Mutating an antibody Fv against a bacterial NifU domain

The target is the bacterial NIF system FeS cluster assembly NifU C-terminal domain-containing protein.

Target sequence: MREKVEKVLNRDVKPLLKSHGGSVKLVSVSDDGVVKVALTGACQGCPMAKMTLVGLVERTLKSKIPEVKKVIG

Starting VH and VL, each numbered sequentially: VH: EVQLVESGGGVVQPGRSLRLSCAASEFTSGLILMHWVRQAPGKGLEWVALIFWHVNLEYYADSVKGRFTISRDNSKNTLYLQMNSLRAEDTAVYYCAREAFRLGSTFHGMDVWGQGTTVTVSS VL: EIVMTQSPAFMSATPGDKVNISCKASQDIRNVVNWYQQKPGEAAIFIIQEAKKLQPGISPRFSGSGYGTDFTLTINNIESEDAAYYFCLQSYIFRYTFGGGTKVEIK

This is the structural model for those sequences.
């Protein structure tokens, strides 16, 4: 599952976040489908931007990888 | 204030193609999704496709995947729907809609809609 | 695919009534349901965000509730101008799906 998650992050999520001055790093993937990420770049210090962008990462991963249950940042 | 105007609808025979356009009065910066939503006569709303305004990331309903292509030209503030291999069941009013992301919310909605353009597919 | 099932498909109401429209998701989608109103011959209008957040300019007679799989749109003190189709929409994943719609008529 980690390899699938990293491929989707690299292909779909990083280009999207880059267009808005940021990026994402994969921290961990649990066996039960919890994915931890770290936002990097322009919005990493803003709680409101973090909420919106982590939600965007979550929807993108769930849309491509049904086994993903939750994304935390 | 954003206004959306669809065009390109018409009457076509099954198997033919048609391209719809959606002109936006303005887009500013920000994370924006653009959508096509259709409504067959006497029926409910059906979501068709979306595209992110600033990247080529697209999603489609199963009913149109492989036949329809959503695209955009940011220099013209214009969204497109290329509809190939049209079938009678594609007969509908087609709406374009904007979904703008706002800080502090995880999920948003299609808050601006056009007036629609009518596509009729009949022999 | 996440299926959104609305009920009833049709209702008739009298001015002043309180009406409830149900929307049920085929899986847990948390609060990720929006509600739309569509009057005959018009585009839809966005009325409720994330199950319960009333949109600007929308009458406070409208409210929403629910979490998980069961969601409700409530119209208090219904008026003749509220005659419309109402749709729920899930955006939990990017393949969005509408409910089948509820047609509300006012006697």
């Amino acid at each position: 599952m980690r390899e699938k998650v990293e491929k989707v992050l690299n292909r779909d999520v990083k280009p999207l976040l880059k267009s808005h001055g940021g990026s994402v790093k994969l921290v961990s993937v649990s066996d039960d489908g919890v994915v931890k990420v770290a936002l990097t770049g322009a919005c990493q210090g803003c709680p409101m931007a973090k909420m919106t962008l982590v939600g965007l990462v979550e929807r993108t991963l769930k849309s491509k990888i049904p086994e993903v249950k939750k994304v935390i940042g | 204030e954003v206004q959306l105007v669809e065009s390109g609808g018409g009457v076509v025979q099954p198997g033919r193609s048609l391209r719809l356009s959606c002109a936006a009065s303005e887009f500013t910066s920000g994370l924006i999704l653009m959508h096509w939503v259709r409504q067959a006569p006497g029926k409910g709303l059906e979501w068709v496709a979306l595209i992110f305004w600033h990247v080529n990331l697209e999603y489609y309903a199963d009913s149109v995947k492989g036949r329809f292509t959503i695209s955009r030209d940011n220099s013209k503030n214009t969204l497109y729907l290329q509809m190939n291999s049209l079938r009678a069941e594609d007969t509908a009013v087609y709406y374009c809609a904007r979904e703008a992301f706002r800080l502090g919310s995880t999920f948003h909605g299609m808050d601006v809609w056009g007036q629609g353009t009518t596509v009729t597919v009949s022999s | 695919e996440i299926v959104m099932t609305q009920s009833p498909a049709f209702m008739s109401a009298t001015p002043g009534d309180k009406v409830n429209i149900s929307c049920k998701a085929s899986q847990d989608i948390r609060n990720v349901v929006n509600w739309y109103q569509q009057k005959p011959g018009e585009a839809a209008i966005f009325i409720i965000q994330e199950a319960k957040k009333l949109q600007p300019g929308i009458s406070p007679r409208f409210s929403g509730s629910g979490y998980g799989t069961d969601f409700t749109l409530t119209i208090n003190n219904i008026e003749s101008e509220d005659a419309a189709y109402y749709f729920c929409l899930q955006s939990y994943i990017f393949r969005y799906t509408f409910g089948g719609g509820t047609k509300v008529e006012i006697k």

All structures and binding effects here are computed, not measured.

The first design carries VH F107M in CDR-H3 and VL F94Y in CDR-L3. VH F107 rests against target R59, while VL F94 contacts target L56, R59, T60 and S63. In the computational model, do these mutations tighten or loosen the complex? They loosen it, so the starting Fv remains the template, the best design so far. The methionine finds no steady partner, and the tyrosine hydrogen-bonds to T60 but leaves L56. The new bond may not repay the lost nonpolar contact.

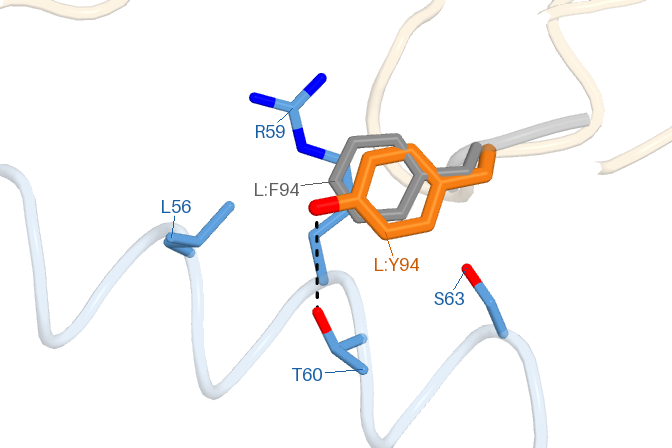
VL F94Y beside target L56, R59, T60 and S63, with the old side chain gray, the new one orange and target residues blue. The close-ups each come from a single predicted structure, whose polar contacts are dashed; the discussion ignores those that don't recur across predictions.

VH F52 in CDR-H2 lies against target L16 and L56, and VL Y92 touches and hydrogen-bonds to target K62. Are VH F52W and VL Y92Q expected to increase affinity? Yes, an increase is expected, and this design becomes the template. The tryptophan keeps both leucine contacts, while the glutamine touches K62 without the hydrogen bond. A larger ring plausibly covers the leucines better, though neither mutation is tested alone.

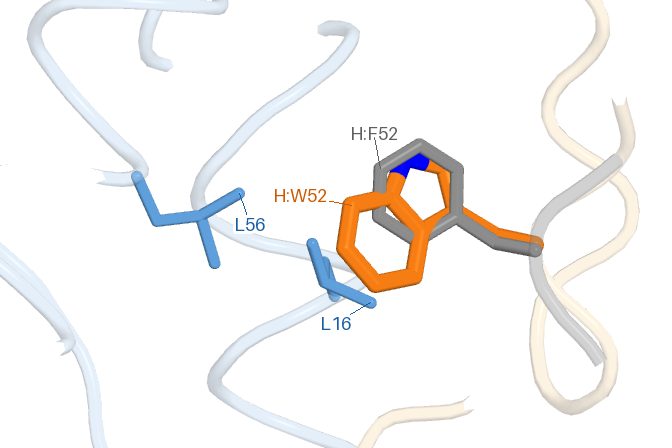
VH F52W with target L16 and L56.

VL I93 contacts target K62 and S63, next to VL F94 on the same helix. Would VL I93T with VL F94T be a predicted gain or loss for binding? A large loss. VL T93 keeps only K62, and VL T94 adds a hydrogen bond to S63 but gives up L56 and T60. Small, polar threonines probably cover too little of this surface.

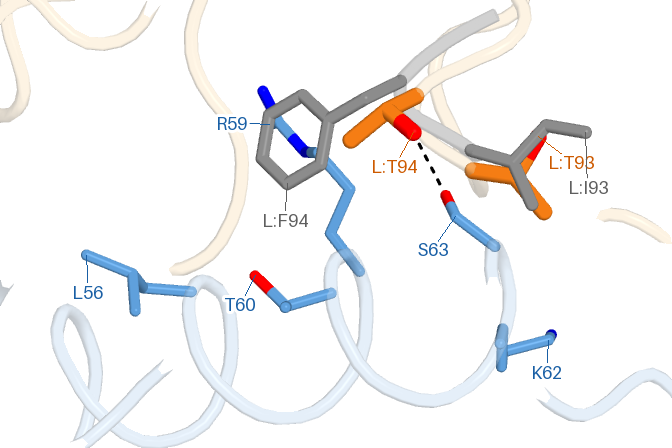
VL I93T and F94T with target L56, R59, T60, K62 and S63.

VH W52 covers target L16 and L56, and VH V55 also touches L16. Following VH W52N and VH V55Y, how does the binder compare with the template? It is predicted to bind far worse. No reliable pose emerges, so new contacts cannot be read. Asparagine is likely a poor partner for leucines, and the bulky tyrosine may contribute to the decline.

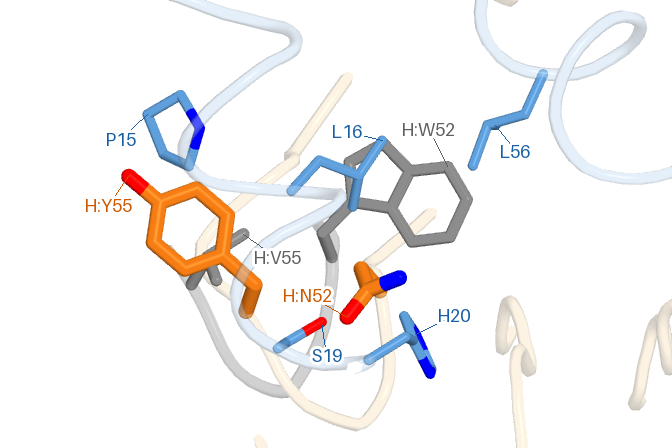
VH W52N and V55Y with target P15, L16, S19, H20 and L56.

In CDR-H3, VH L103 meets the target loop residues M48 and A49, and VH F107 meets R59. Do VH L103T and VH F107E tighten or loosen the modelled complex? They loosen it. The threonine only grazes A49, the glutamate forms no lasting contact, and the pose shifts, losing backbone hydrogen bonds to target H20 and T52. Both sites may prefer hydrophobic bulk, even with an arginine nearby.

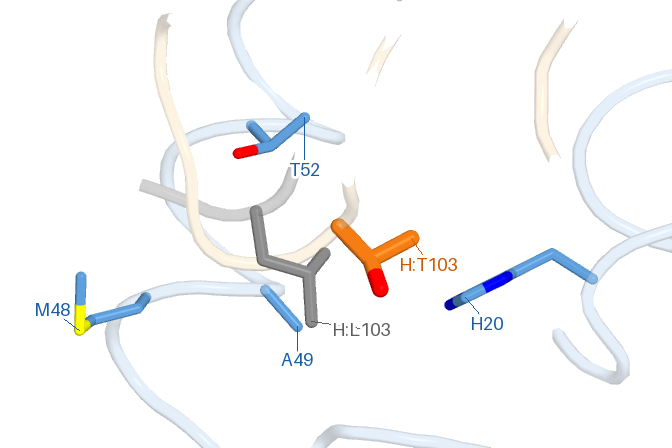
VH L103T with target H20, M48, A49 and T52.

VH G30 in CDR-H1 makes a backbone hydrogen bond to target H20, and VH W52 spans L16 and L56. Are VH G30Q and VH W52L expected to raise affinity? No; a decrease is expected. The glutamine has no steady contact, and the leucine reaches only L16. Hydrophobicity without sufficient size may fall short at VH 52, although the lost H20 bond could matter too.

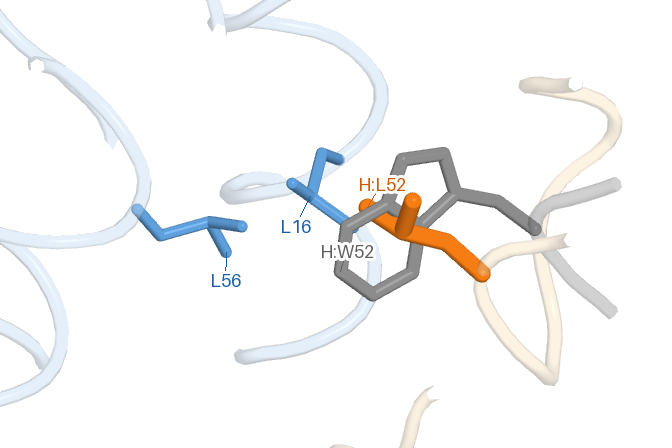
VH W52L with target L16 and L56.

VH W52D and VH F107L replace the rings that face the target's leucine pair and R59, respectively. Would the model count this as a gain or a loss? A large loss, with no dependable pose. Burying a charge against leucines is generally costly, which may explain it, but the missing phenylalanine could share responsibility.

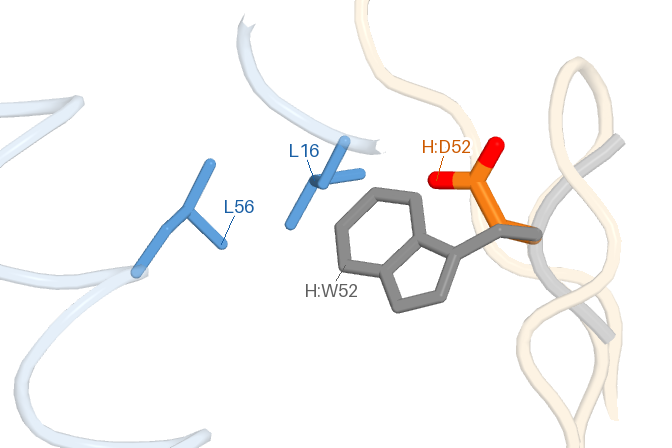
VH W52D with target L16 and L56.

VH Y59 in CDR-H2 leans on target K64, and VL S91 makes a backbone hydrogen bond to target R59. After VH Y59I and VL S91T, how does predicted binding compare with the template's? It is far worse. The isoleucine loses K64, the threonine only brushes R59, and VL F94 slips off L56. Isoleucine may lack the reach, while threonine's branch may disturb CDR-L3.

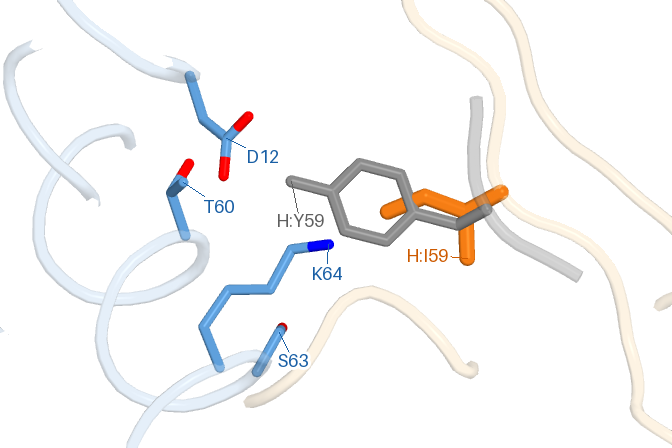
VH Y59I with target D12, T60, S63 and K64.

VH H54 in CDR-H2 makes only glancing contact with target S19 and H20, and VL Q92 sits against K62. In the model, do VH H54N and VL Q92D tighten or loosen the complex? They tighten it, and both enter the template. The asparagine hydrogen-bonds to S19 and H20, and the aspartate forms a salt bridge with K62. Each seems better matched to its polar neighbors, so either could drive the gain.

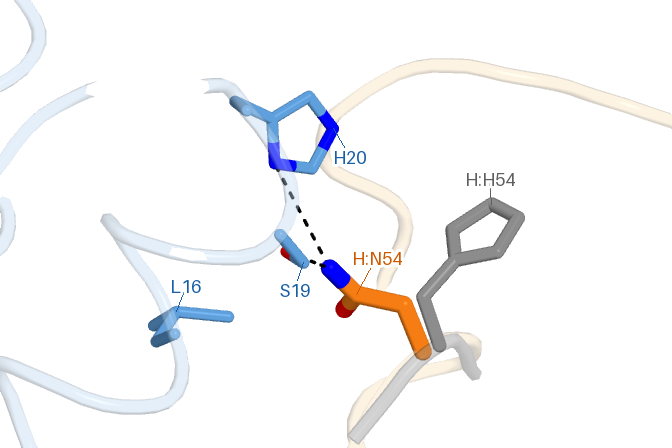
VH H54N with target L16, S19 and H20.

VH R102 makes a backbone hydrogen bond to target T52, and VL Y96 hydrogen-bonds to target R59. Should VH R102L and VL Y96W be expected to increase affinity? No; the prediction is a decrease. The leucine preserves the backbone bond, but the tryptophan merely rests against R59. VH E99 gains a salt bridge with that arginine as VH F107 loses contact with it. Removing the tyrosine hydroxyl may unsettle this pocket.

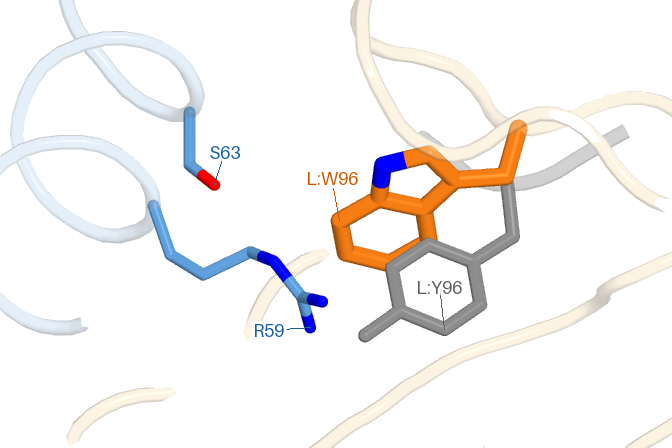
VL Y96W with target R59 and S63, the old binder laid onto the new pose.

VH F101 in CDR-H3 contacts target T52 and L56, and VL S91 bonds to R59 through the backbone. Would VH F101L with VL S91A be a computed gain or loss? A gain, and both are carried forward. The alanine retains the backbone bond, so the serine hydroxyl appears dispensable. The leucine only skims L56, which VL F94 regains and VH L31 loses. These contacts do not clearly explain the improvement.

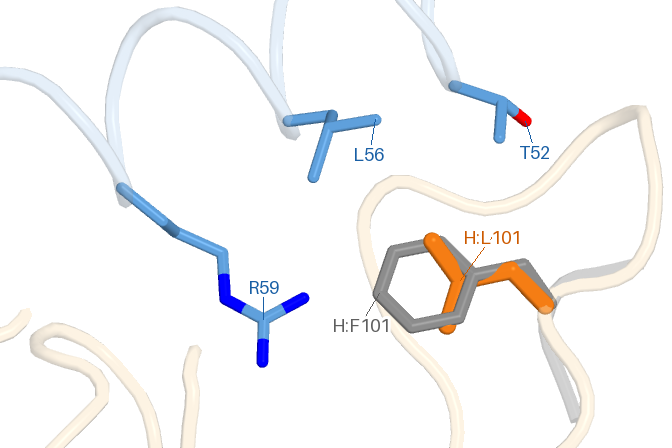
VH F101L with target T52, L56 and R59.

VH H108 has no steady target contact, while VL R30 in CDR-L1 forms a salt bridge with target E58 but lies near the positive K62. Following VH H108N and VL R30E, how does the binder compare? It is predicted to bind comparably, and the template stays. The asparagine also has no regular partner. The glutamate pairs with target K70 but sits near the negative E58, so the charge effects may cancel.

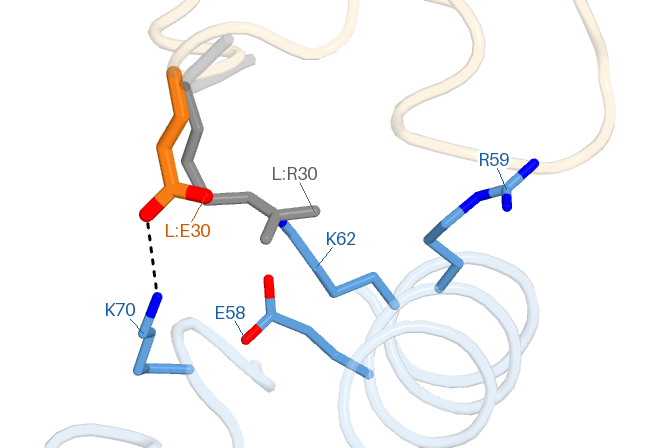
VL R30E with target E58, R59, K62 and K70.

VH M110 makes no lasting contact with the target, and VL D92 pairs with K62 despite the nearby E58. Do VH M110I and VL D92Q tighten or loosen the computed complex? They loosen it. The isoleucine likewise stays clear, and the glutamine only lightly touches E58, R59 and K62. The lost salt bridge is the likeliest cause, though an indirect effect of the isoleucine is possible.

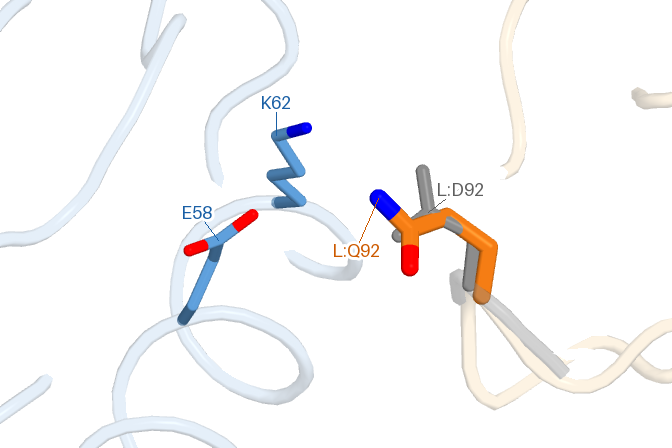
VL D92Q with target E58 and K62.

VH G104 makes a backbone hydrogen bond to target T52. Is VH G104S expected to increase affinity when VL D92Q also removes the charge facing K62? No; a decrease is expected. The serine loses the T52 bond and just grazes M48. The glutamine hydrogen-bonds to E58 and touches K62, apparently a poor substitute for the salt bridge.

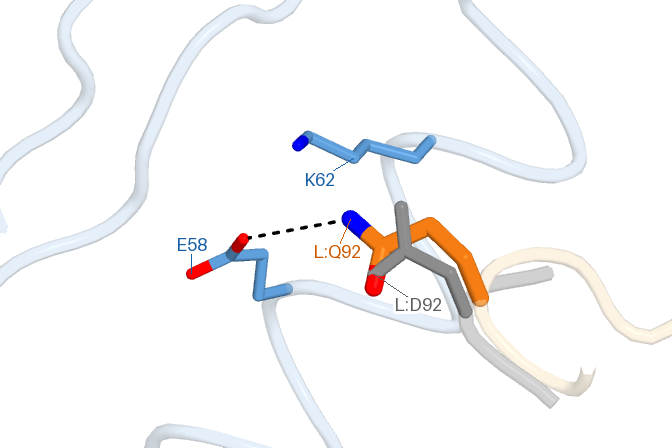
VL D92Q with target E58 and K62.

Another design combines VH G104S, at the T52 contact, with VL R30E, at the E58 salt bridge. Would this be a predicted gain or loss? Neither one, so the template stands. The serine again drops the T52 bond, and the glutamate again pairs with K70. VH G104S thus looks tolerable, pointing to VL D92Q as the likelier cause of the previous decline.

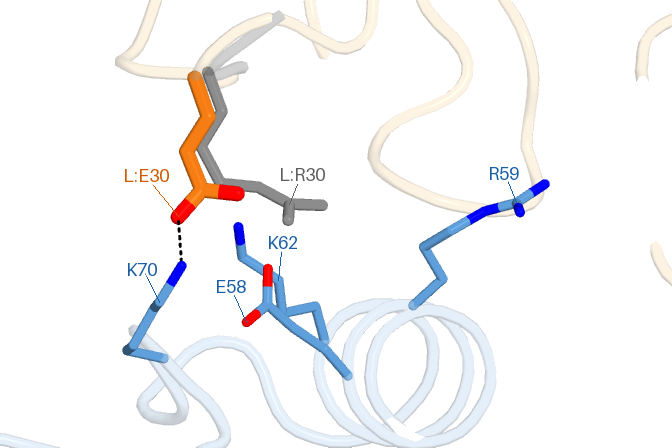
VL R30E with target E58, R59, K62 and K70.

The best design overall carries VH F52W, H54N and F101L with VL S91A and Y92D. It is predicted to bind far better than the starting Fv, with moderate confidence in the modelled interface.

Final sequences: VH: EVQLVESGGGVVQPGRSLRLSCAASEFTSGLILMHWVRQAPGKGLEWVALIWWNVNLEYYADSVKGRFTISRDNSKNTLYLQMNSLRAEDTAVYYCAREALRLGSTFHGMDVWGQGTTVTVSS VL: EIVMTQSPAFMSATPGDKVNISCKASQDIRNVVNWYQQKPGEAAIFIIQEAKKLQPGISPRFSGSGYGTDFTLTINNIESEDAAYYFCLQADIFRYTFGGGTKVEIK

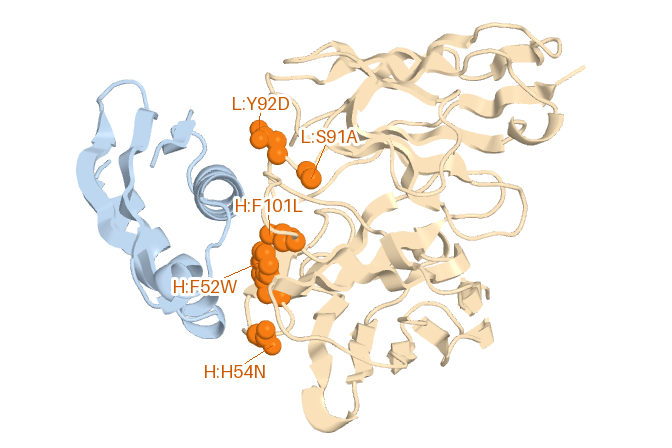
The final complex, with the target pale blue, the binder pale orange and side chains that differ from the start as orange spheres.

What does this target want from a binder? As inferred from paired mutations, the predictions favor hydrophobic cover on its helices: tryptophan at VH 52 over L16 and L56, isoleucine and phenylalanine at VL 93 and 94 around S63, and tyrosine at VH 59 against K64. In CDR-H3, they favor leucine at VH 103 against M48 and A49, with backbone hydrogen bonds to T52. Target R59 is best served by VH F107, the hydroxyl of VL Y96 and a small residue at VL 91, while K62 favors aspartate at VL 92. Asparagine at VH 54 may suit S19 and H20, though its hydrogen bonds are not evident in the final model, and VL 30 accepts either charge. The changes to avoid are smaller or polar replacements at VH 52, VH 107 and VL 94, and loss of the negative charge facing K62.